# A nanobody against ribosomal protein uL22

The binder covers a largely helical face of large ribosomal subunit protein uL22, where nonpolar side chains lie among acidic ones. It is a nanobody, and it reaches this surface mainly through its three binding loops, CDR1, CDR2 and CDR3.

Target sequence: METIAKHRYARTSAQKARLVADLIRGKKVAQALEILTFTNKKAAALVKKVLESAIANAEHNDGADIDDLKVAKIFVDEGPSMKRVMPRAKGRADRILKRTSHITVVVSDR

Starting nanobody: DVQLQASGGGSVQAGGSLRLSCVASQNISYFPIMGWYRQVPGSQRERVALIISDRALAAGSVEGRFTISRDNAKNSIYLQMNNLKPEDSAVYYCRAHRSGFYWGQGTQVTVSS

Here is the predicted structure of the unmutated complex.
Amino acid sequence: METIAKHRYARTSAQKARLVADLIRGKKVAQALEILTFTNKKAAALVKKVLESAIANAEHNDGADIDDLKVAKIFVDEGPSMKRVMPRAKGRADRILKRTSHITVVVSDR
Amino acid sequence: DVQLQASGGGSVQAGGSLRLSCVASQNISYFPIMGWYRQVPGSQRERVALIISDRALAAGSVEGRFTISRDNAKNSIYLQMNNLKPEDSAVYYCRAHRSGFYWGQGTQVTVSS
Repeated sequence: METIAKHRYARTSAQKARLVADLIRGKKVAQALEILTFTNKKAAALVKKVLESAIANAEHNDGADIDDLKVAKIFVDEGPSMKRVMPRAKGRADRILKRTSHITVVVSDR
Repeated sequence: DVQLQASGGGSVQAGGSLRLSCVASQNISYFPIMGWYRQVPGSQRERVALIISDRALAAGSVEGRFTISRDNAKNSIYLQMNNLKPEDSAVYYCRAHRSGFYWGQGTQVTVSS
């Protein structure tokens, strides 16, 4: 059984999120959550929320035993870049490019 | 090595409420998954509620009546049990999961008609 969770338009670059994804791929979900909890990166907090949703959905909707769940797949797609306006001194405003990503986590008991 | 101490059980009439507590010997922020299980003699333990980080889930048989919560400052999780029914009578156990499983001692809940 597989259960999927997705977070689209996450406010982190795909490169940063992929580094975090590599830490937990294939791990049991409790171990993956522990790793993410102690990883001091913004992307880790975002990945953790997606993993939490996947675990909860697997347990609640599919009756999965949490003790058997692992991160079967995790991948990150590059999302659109979002333009932001940053105020500057002397009445000027800069336009800055904020990257986004789409984080997908699949948990499975197989 | 962590120790879990469950308490708060007792006898109550149907429709009543109880609040179970589970105190850990270590900081519970290090246990991403914790929960409450119950067992009637002669049966296997069954899951009653889980808390995954900050997300609480209850088994369907107790959904809307039981609420799990976490208080990191007190190193505790709780099970608020409302509208209790005789079929809720059991020994209740707390469990913490990190890289292994840690069980608390049980606390008896008895619900009379």

Residues are numbered sequentially along each chain, without an antibody numbering scheme. Every structure and effect described here is a computer prediction, and none is measured. Each variant is made from, and compared with, the best design so far, called the baseline. Mutations are always in the binder.

1. Is the CDR2 variant with Leu50→Tyr and Leu57→Tyr predicted to bind worse than the baseline? Yes, worse. Tyr50 keeps leucine's contacts with target Glu59 and Ile66 and adds a hydrogen bond to Glu59, while Tyr57 still rests on target Ala56. The binder's Arg55 loses touch with Ala56, however, so the larger rings may be displacing the loop.

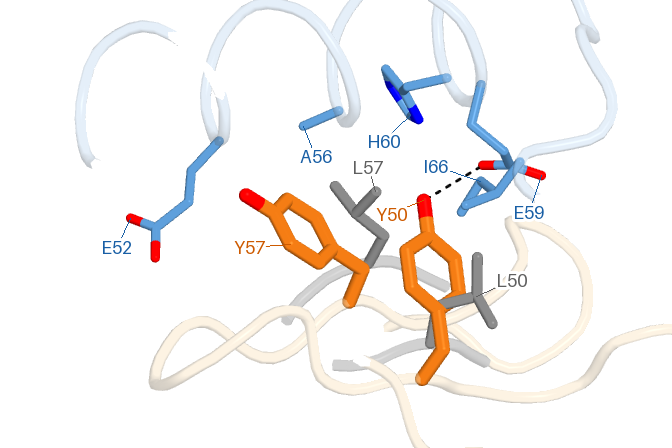
Leu50→Tyr and Leu57→Tyr near target Ala56, Glu59 and Ile66, with old side chains in gray, new ones in orange and target residues in blue. Dashes in these pictures mark polar contacts in a single prediction; the discussion ignores those that don't recur across predictions.

2. What is the expected outcome of Tyr30→Asp in CDR1 with Ser53→Glu in CDR2? Probably much weaker binding. In the baseline, Tyr30 lies against target Phe38 and Ser53 hydrogen-bonds to target Glu52. The variant cannot be placed reliably, but it removes an aromatic contact and brings an acid toward an acid, either of which could be costly.

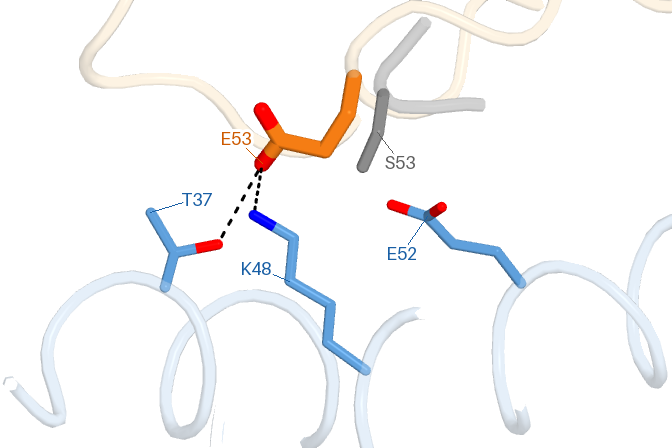
Ser53→Glu with target Thr37, Lys48 and Glu52.

3. Is the predicted effect of Leu50→Asp and CDR3's Arg95→Ser on affinity positive, negative or null? Negative. Leu50 sits against target Glu59 and Ile66, and Arg95 forms a salt bridge with target Asp67. The new binding position is uncertain, though aspartate would seem a poor neighbor for Glu59, and serine cannot supply arginine's charge.

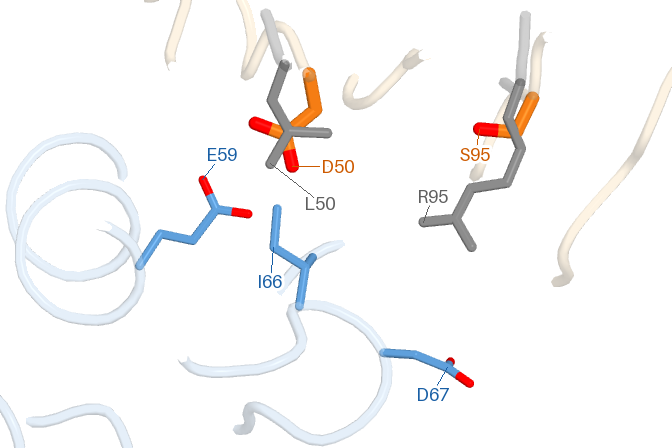
Leu50→Asp and Arg95→Ser with target Glu59, Ile66 and Asp67.

4. True or false: with Ile52→Glu and Arg55→Ser in CDR2, the binder is expected to hold the target less tightly. True, far less tightly. The binder's Ile52 nestles against target Glu52, Ile55 and Ala56, and Arg55 also touches Ala56. No dependable arrangement emerges for the variant. Putting a negative charge on this partly nonpolar, partly acidic patch is a likely cause.

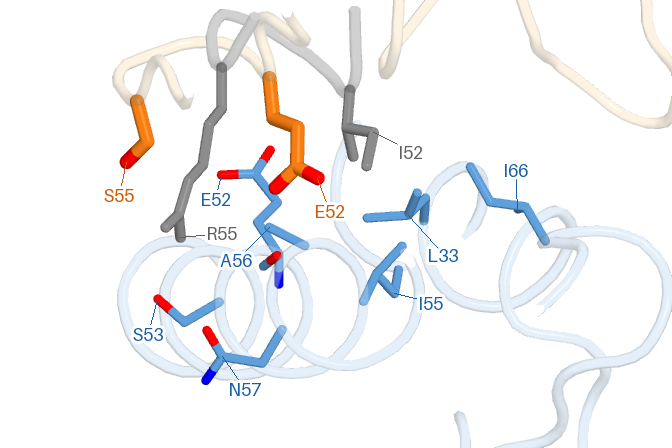
Ile52→Glu and Arg55→Ser with target Leu33, Glu52, Ile55 and Ala56.

5. Does Ser53→Gly together with CDR3's Ser99→Gly make predicted binding worse? No, it makes it better, and this variant becomes the baseline. Position 53 gives up its hydrogen bond and now only grazes target Glu52. Gly99 makes a backbone hydrogen bond to target Glu34, which serine scarcely reached, and the binder's Arg55 shifts from target Ala56 to target Ser53. Glycine's flexibility may let the loops settle closer, but the two mutations' contributions cannot be separated.

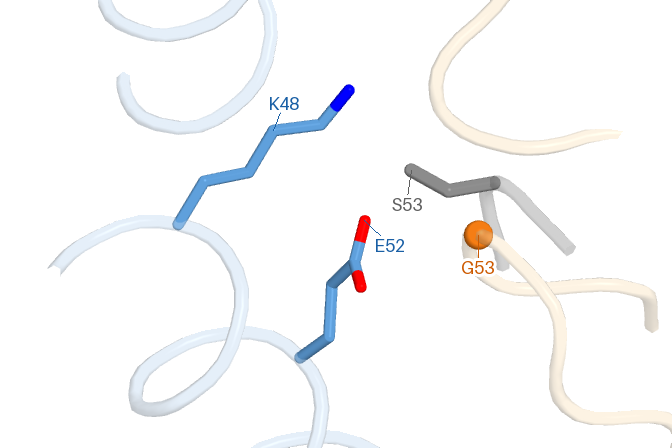
Ser53→Gly with target Lys48 and Glu52.

6. What should we expect from Tyr30→Ile with Gly53→Glu? Probably a large loss of binding. The mutations replace the ring that meets target Phe38 and again put glutamate beside target Glu52. The modelled complex is too uncertain to read, but repulsion between the acids would fit both this result and variant 2. Both variants also lose Tyr30, so that remains an alternative explanation.

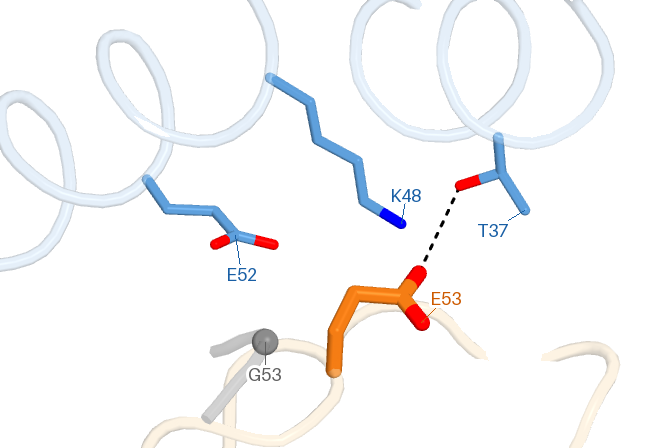
Gly53→Glu with target Thr37, Lys48 and Glu52.

7. Do Ile52→Met and Arg95→His have a positive, negative or null effect on computed affinity? Strongly negative. Met52 keeps the contacts with target Glu52 and Ile55 and extends to target Leu33. Histidine, shorter than arginine and usually uncharged, loses the salt bridge to target Asp67, and the binder's Leu50 leaves target Glu59. The missing charge pair is a plausible culprit.

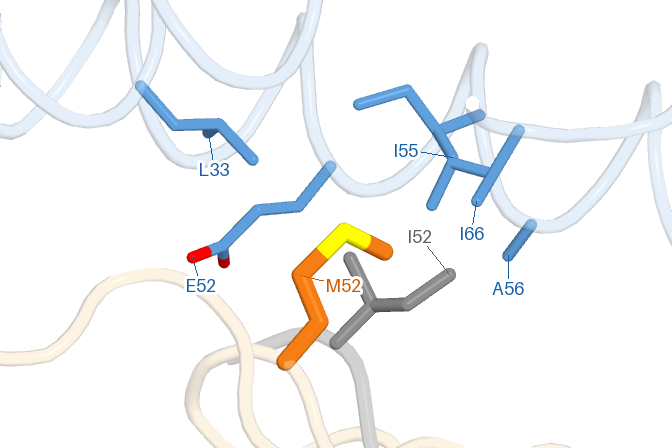
Ile52→Met with target Leu33, Glu52, Ile55 and Ala56.

8. True or false: Phe31→Met in CDR1 with Leu57→Val loosens binding in the prediction. False; it tightens it, and both mutations are carried forward. Neither residue at position 31 makes lasting contact with the target. Val57 keeps target Ala56 and adds His60. Nearby, the binder's Ile52 and Arg55 regain Ala56, and its Asp54 forms a salt bridge with target Lys49. The shorter side chain may seat CDR2 better, although Met31 could be helping indirectly.

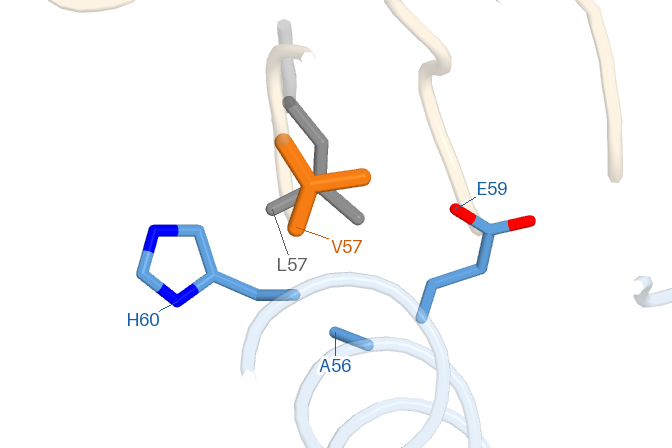
Leu57→Val with target Ala56, Glu59 and His60.

9. Is a variant carrying Ile52→Gln and CDR3's Phe101→Leu modelled as a worse binder? Yes, much worse. In the baseline, Ile52 covers target Glu52, Ile55 and Ala56, while Phe101 lies on target Ala30 and Ile66. With no trustworthy structure for the variant, we can only infer that a polar amide and a smaller side chain serve these nonpolar contacts less well.

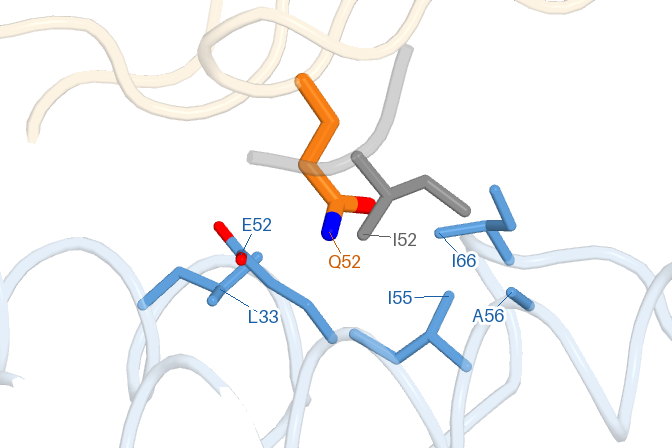
Ile52→Gln with target Leu33, Glu52, Ile55 and Ala56.

10. How is binding expected to change with Ile33→Met in CDR1 and Arg95→Ile? It probably falls steeply. The binder's Ile33 fits among target Ala30, Leu33 and Ile66, and flexible methionine may fill that space less well than a branched side chain. Isoleucine at 95 cannot pair with target Asp67. The variant's placement is unresolved, so both explanations are tentative.

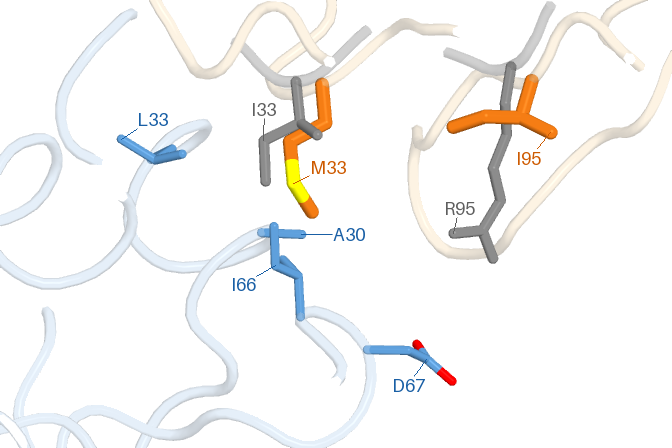
Ile33→Met and Arg95→Ile with target Ala30, Leu33, Ile66 and Asp67.

11. Is the modelled effect of Ile52→Trp with Phe101→Gly on affinity positive, negative or null? Negative, by a wide margin. Trp52 retains isoleucine's partners and hydrogen-bonds to the backbone of target Glu52, but Gly101 gives up target Ala30 and Ile66. The binder's Val57 slides from target Ala56 and His60 to Glu59, which Leu50 leaves. New contacts, including a hydrogen bond from framework Arg47 to the backbone of target Ala64, apparently cannot offset the lost ring and shifted loop.

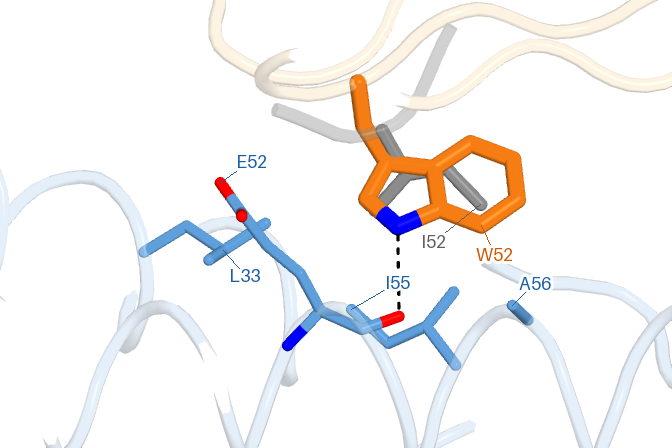
Ile52→Trp with target Leu33, Glu52, Ile55 and Ala56.

12. True or false: Arg95→Asn and Phe101→Val give a less tightly bound complex in the prediction. True. Asn95 loses the salt bridge to target Asp67 and finds no stable substitute. Val101 no longer reaches target Ala30 or Ile66 and only brushes Asp67. Both replacements seem too short to do the original jobs.

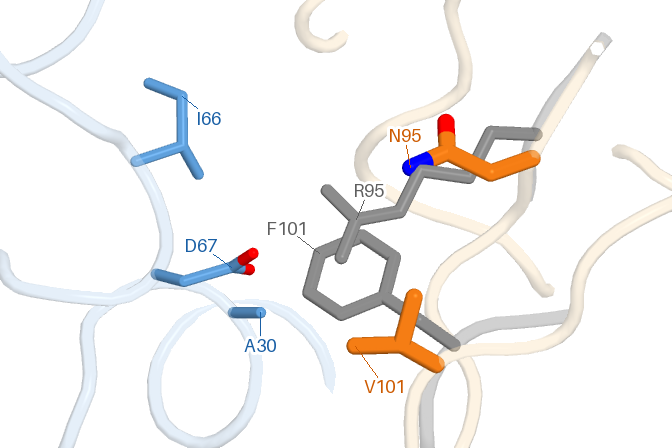
Arg95→Asn and Phe101→Val with target Ala30, Ile66 and Asp67.

13. Is predicted binding worse with Pro32→Glu in CDR1 and Gly53→Ser? Yes, it is worse. Glu32 keeps proline's contact with target Leu33, hydrogen-bonds to target Thr37 and forms a salt bridge with target Lys48, but it also comes close to the like-charged target Glu52. Ser53 recovers its hydrogen bond to Glu52. Meanwhile the binder's Ile52 trades target Glu52 and Ala56 for Ile66, which Phe101 loses. Repulsion and disturbed packing may outweigh the new polar bonds.

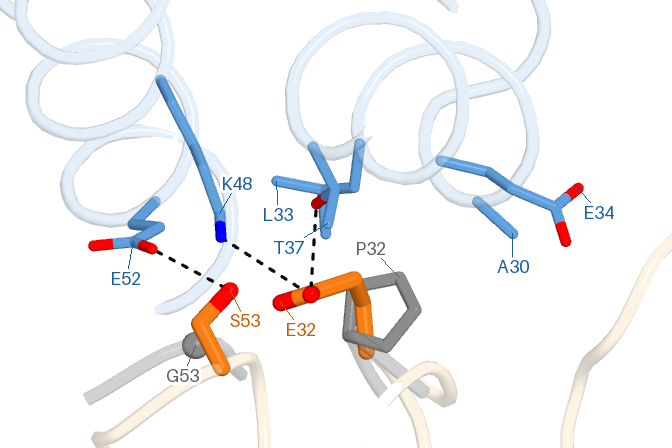
Pro32→Glu and Gly53→Ser with target Leu33, Thr37, Lys48 and Glu52.

14. What outcome is expected for the CDR1 mutations Ser29→Asp and Ile33→Ser? Probably greatly diminished binding. Ser29 only skims target Thr37, whereas Ile33 is well engaged with target Ala30, Leu33 and Ile66. The prediction does not settle on a bound structure. A small polar serine would leave that nonpolar patch poorly covered, making position 33 the likelier source of the loss.

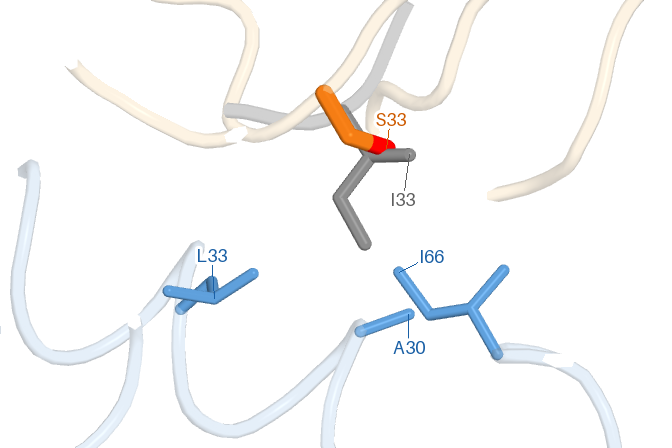
Ile33→Ser with target Ala30, Leu33 and Ile66.

15. Do Arg55→Ile and CDR3's His97→Tyr affect predicted affinity positively, negatively or not at all? Positively, and this variant is the new baseline. The binder's Ile55 gives up arginine's contact and hydrogen bond with target Ser53, keeps target Ala56 and gains Glu52. Histidine touched only target Ala30, while Tyr97 spreads across Ala30, Gln31 and Glu34. The binder's Pro32 also reaches Glu34. Broader packing probably explains the gain, though neither mutation is tried alone.

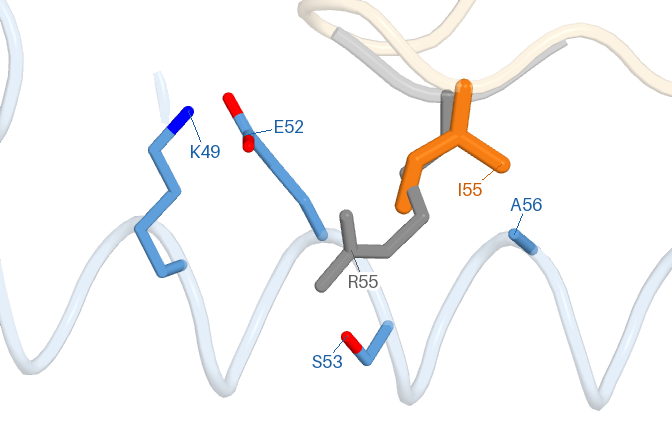
Arg55→Ile with target Lys49, Glu52, Ser53 and Ala56.

16. True or false: the variant with Gly53→Ala and Tyr97→Trp is computed to bind less tightly. True, and by a lot. Ala53 rests against target Glu52, which glycine hardly touched. Trp97 keeps target Ala30 and Gln31 and exchanges packing on Glu34 for a hydrogen bond. The added bulk may fit poorly, but these contacts do not explain so large a drop.

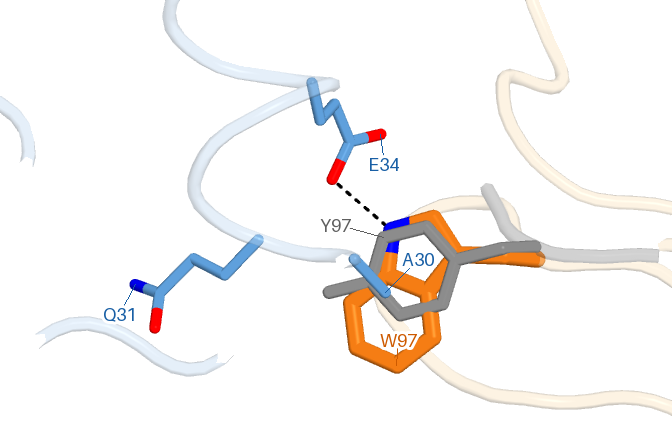
Tyr97→Trp with target Ala30, Gln31 and Glu34.

17. Is the Tyr30→Val and Pro32→Leu variant expected to be a worse binder than the baseline? Yes. Val30 still meets target Phe38 and adds Thr37. Leu32 keeps target Leu33 but swaps Glu34 for Thr37, and the binder's Phe101 loses target Ile66. Proline's rigidity may help position CDR1, and valine offers Phe38 less surface than a ring does.

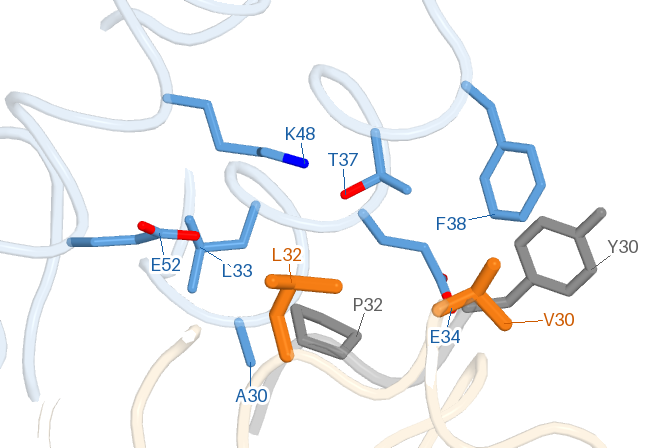
Tyr30→Val and Pro32→Leu with target Leu33, Glu34, Thr37 and Phe38.

18. What is the expected result of Ile52→Val with Phe101→Trp? Binding is probably about unchanged, so the baseline stays. Val52 keeps target Glu52 and Ile55 but falls short of Ala56. Trp101 keeps target Ala30 and Ile66 and adds a hydrogen bond to Asp67, while the binder's Arg47 gains one to the backbone of target Glu59. Both conservative mutations may be tolerated, or a gain may cancel a loss.

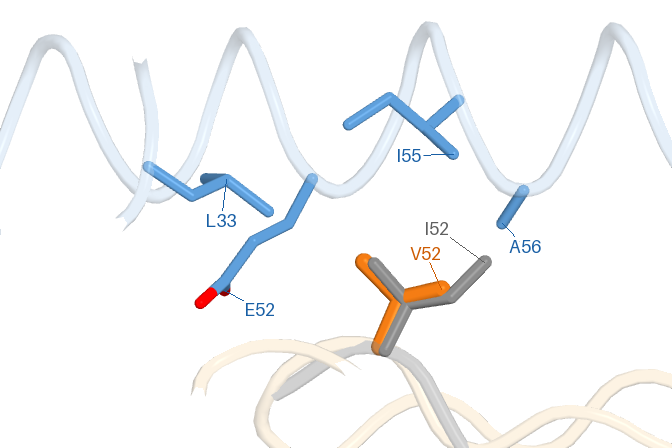
Ile52→Val with target Leu33, Glu52, Ile55 and Ala56.

19. Is the computed effect of Leu50→Gly and Tyr97→Ser on affinity positive, negative or null? Sharply negative. Gly50 loses target Glu59 and Ile66, and Ser97 loses target Ala30, Gln31 and Glu34. The binder's Pro32 and the salt bridge from Arg98 both let go of Glu34, and Phe101 leaves Ile66. A new contact between the binder's Ile55 and target Ser53 is apparently little compensation. The larger side chains seem to support their neighbors' contacts as well as their own.

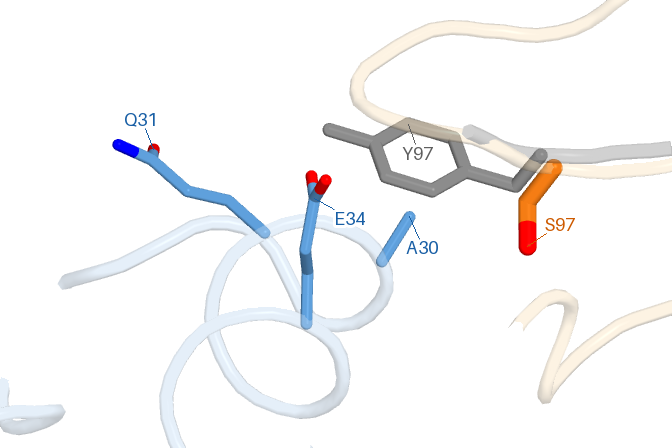
Tyr97→Ser with target Ala30, Gln31 and Glu34.

The best design overall is variant 15, which carries Phe31→Met, Ser53→Gly, Arg55→Ile, Leu57→Val, His97→Tyr and Ser99→Gly. It is predicted to bind far better than the starting nanobody, and its interface is modelled with confidence.

Final nanobody: DVQLQASGGGSVQAGGSLRLSCVASQNISYMPIMGWYRQVPGSQRERVALIIGDIAVAAGSVEGRFTISRDNAKNSIYLQMNNLKPEDSAVYYCRAYRGGFYWGQGTQVTVSS

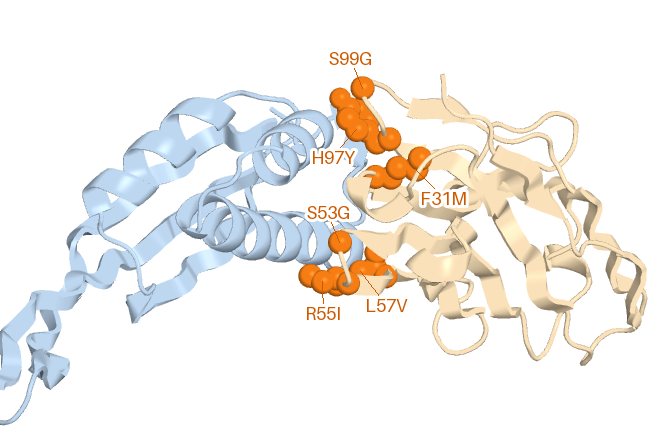
The whole final complex, with the target in pale blue, the binder in pale orange and side chains that differ from the start as orange spheres.

So what does this target want? Because mutations come in pairs, each preference is an inference, but the predictions favor close nonpolar packing supported by complementary charges. The binder's Ile33 and Phe101 cover the patch around target Ala30 and Ile66, and tryptophan appears acceptable at 101. Tyr30 meets target Phe38, Pro32 rests on target Leu33 and Glu34, and Tyr97 spans target Ala30, Gln31 and Glu34. In CDR2, the predictions favor modest aliphatic side chains along the target helix from Glu52 to His60: Leu50, Ile52 or possibly valine, Ile55 and Val57. Glycine is favored at binder positions 53 and 99.

The favored charges pair the binder's Arg47, Arg95 and Arg98 with target Glu59, Asp67 and Glu34, respectively, and the binder's Asp54 with target Lys49. Of these, only Arg95 is mutated, and every variant that replaces it fares worse. The predictions argue against placing acids near target Glu52 or Glu59, shrinking the side chains at binder positions 33, 50, 97 and 101, and accepting extra bulk or a new hydrogen bond at the expense of existing packing.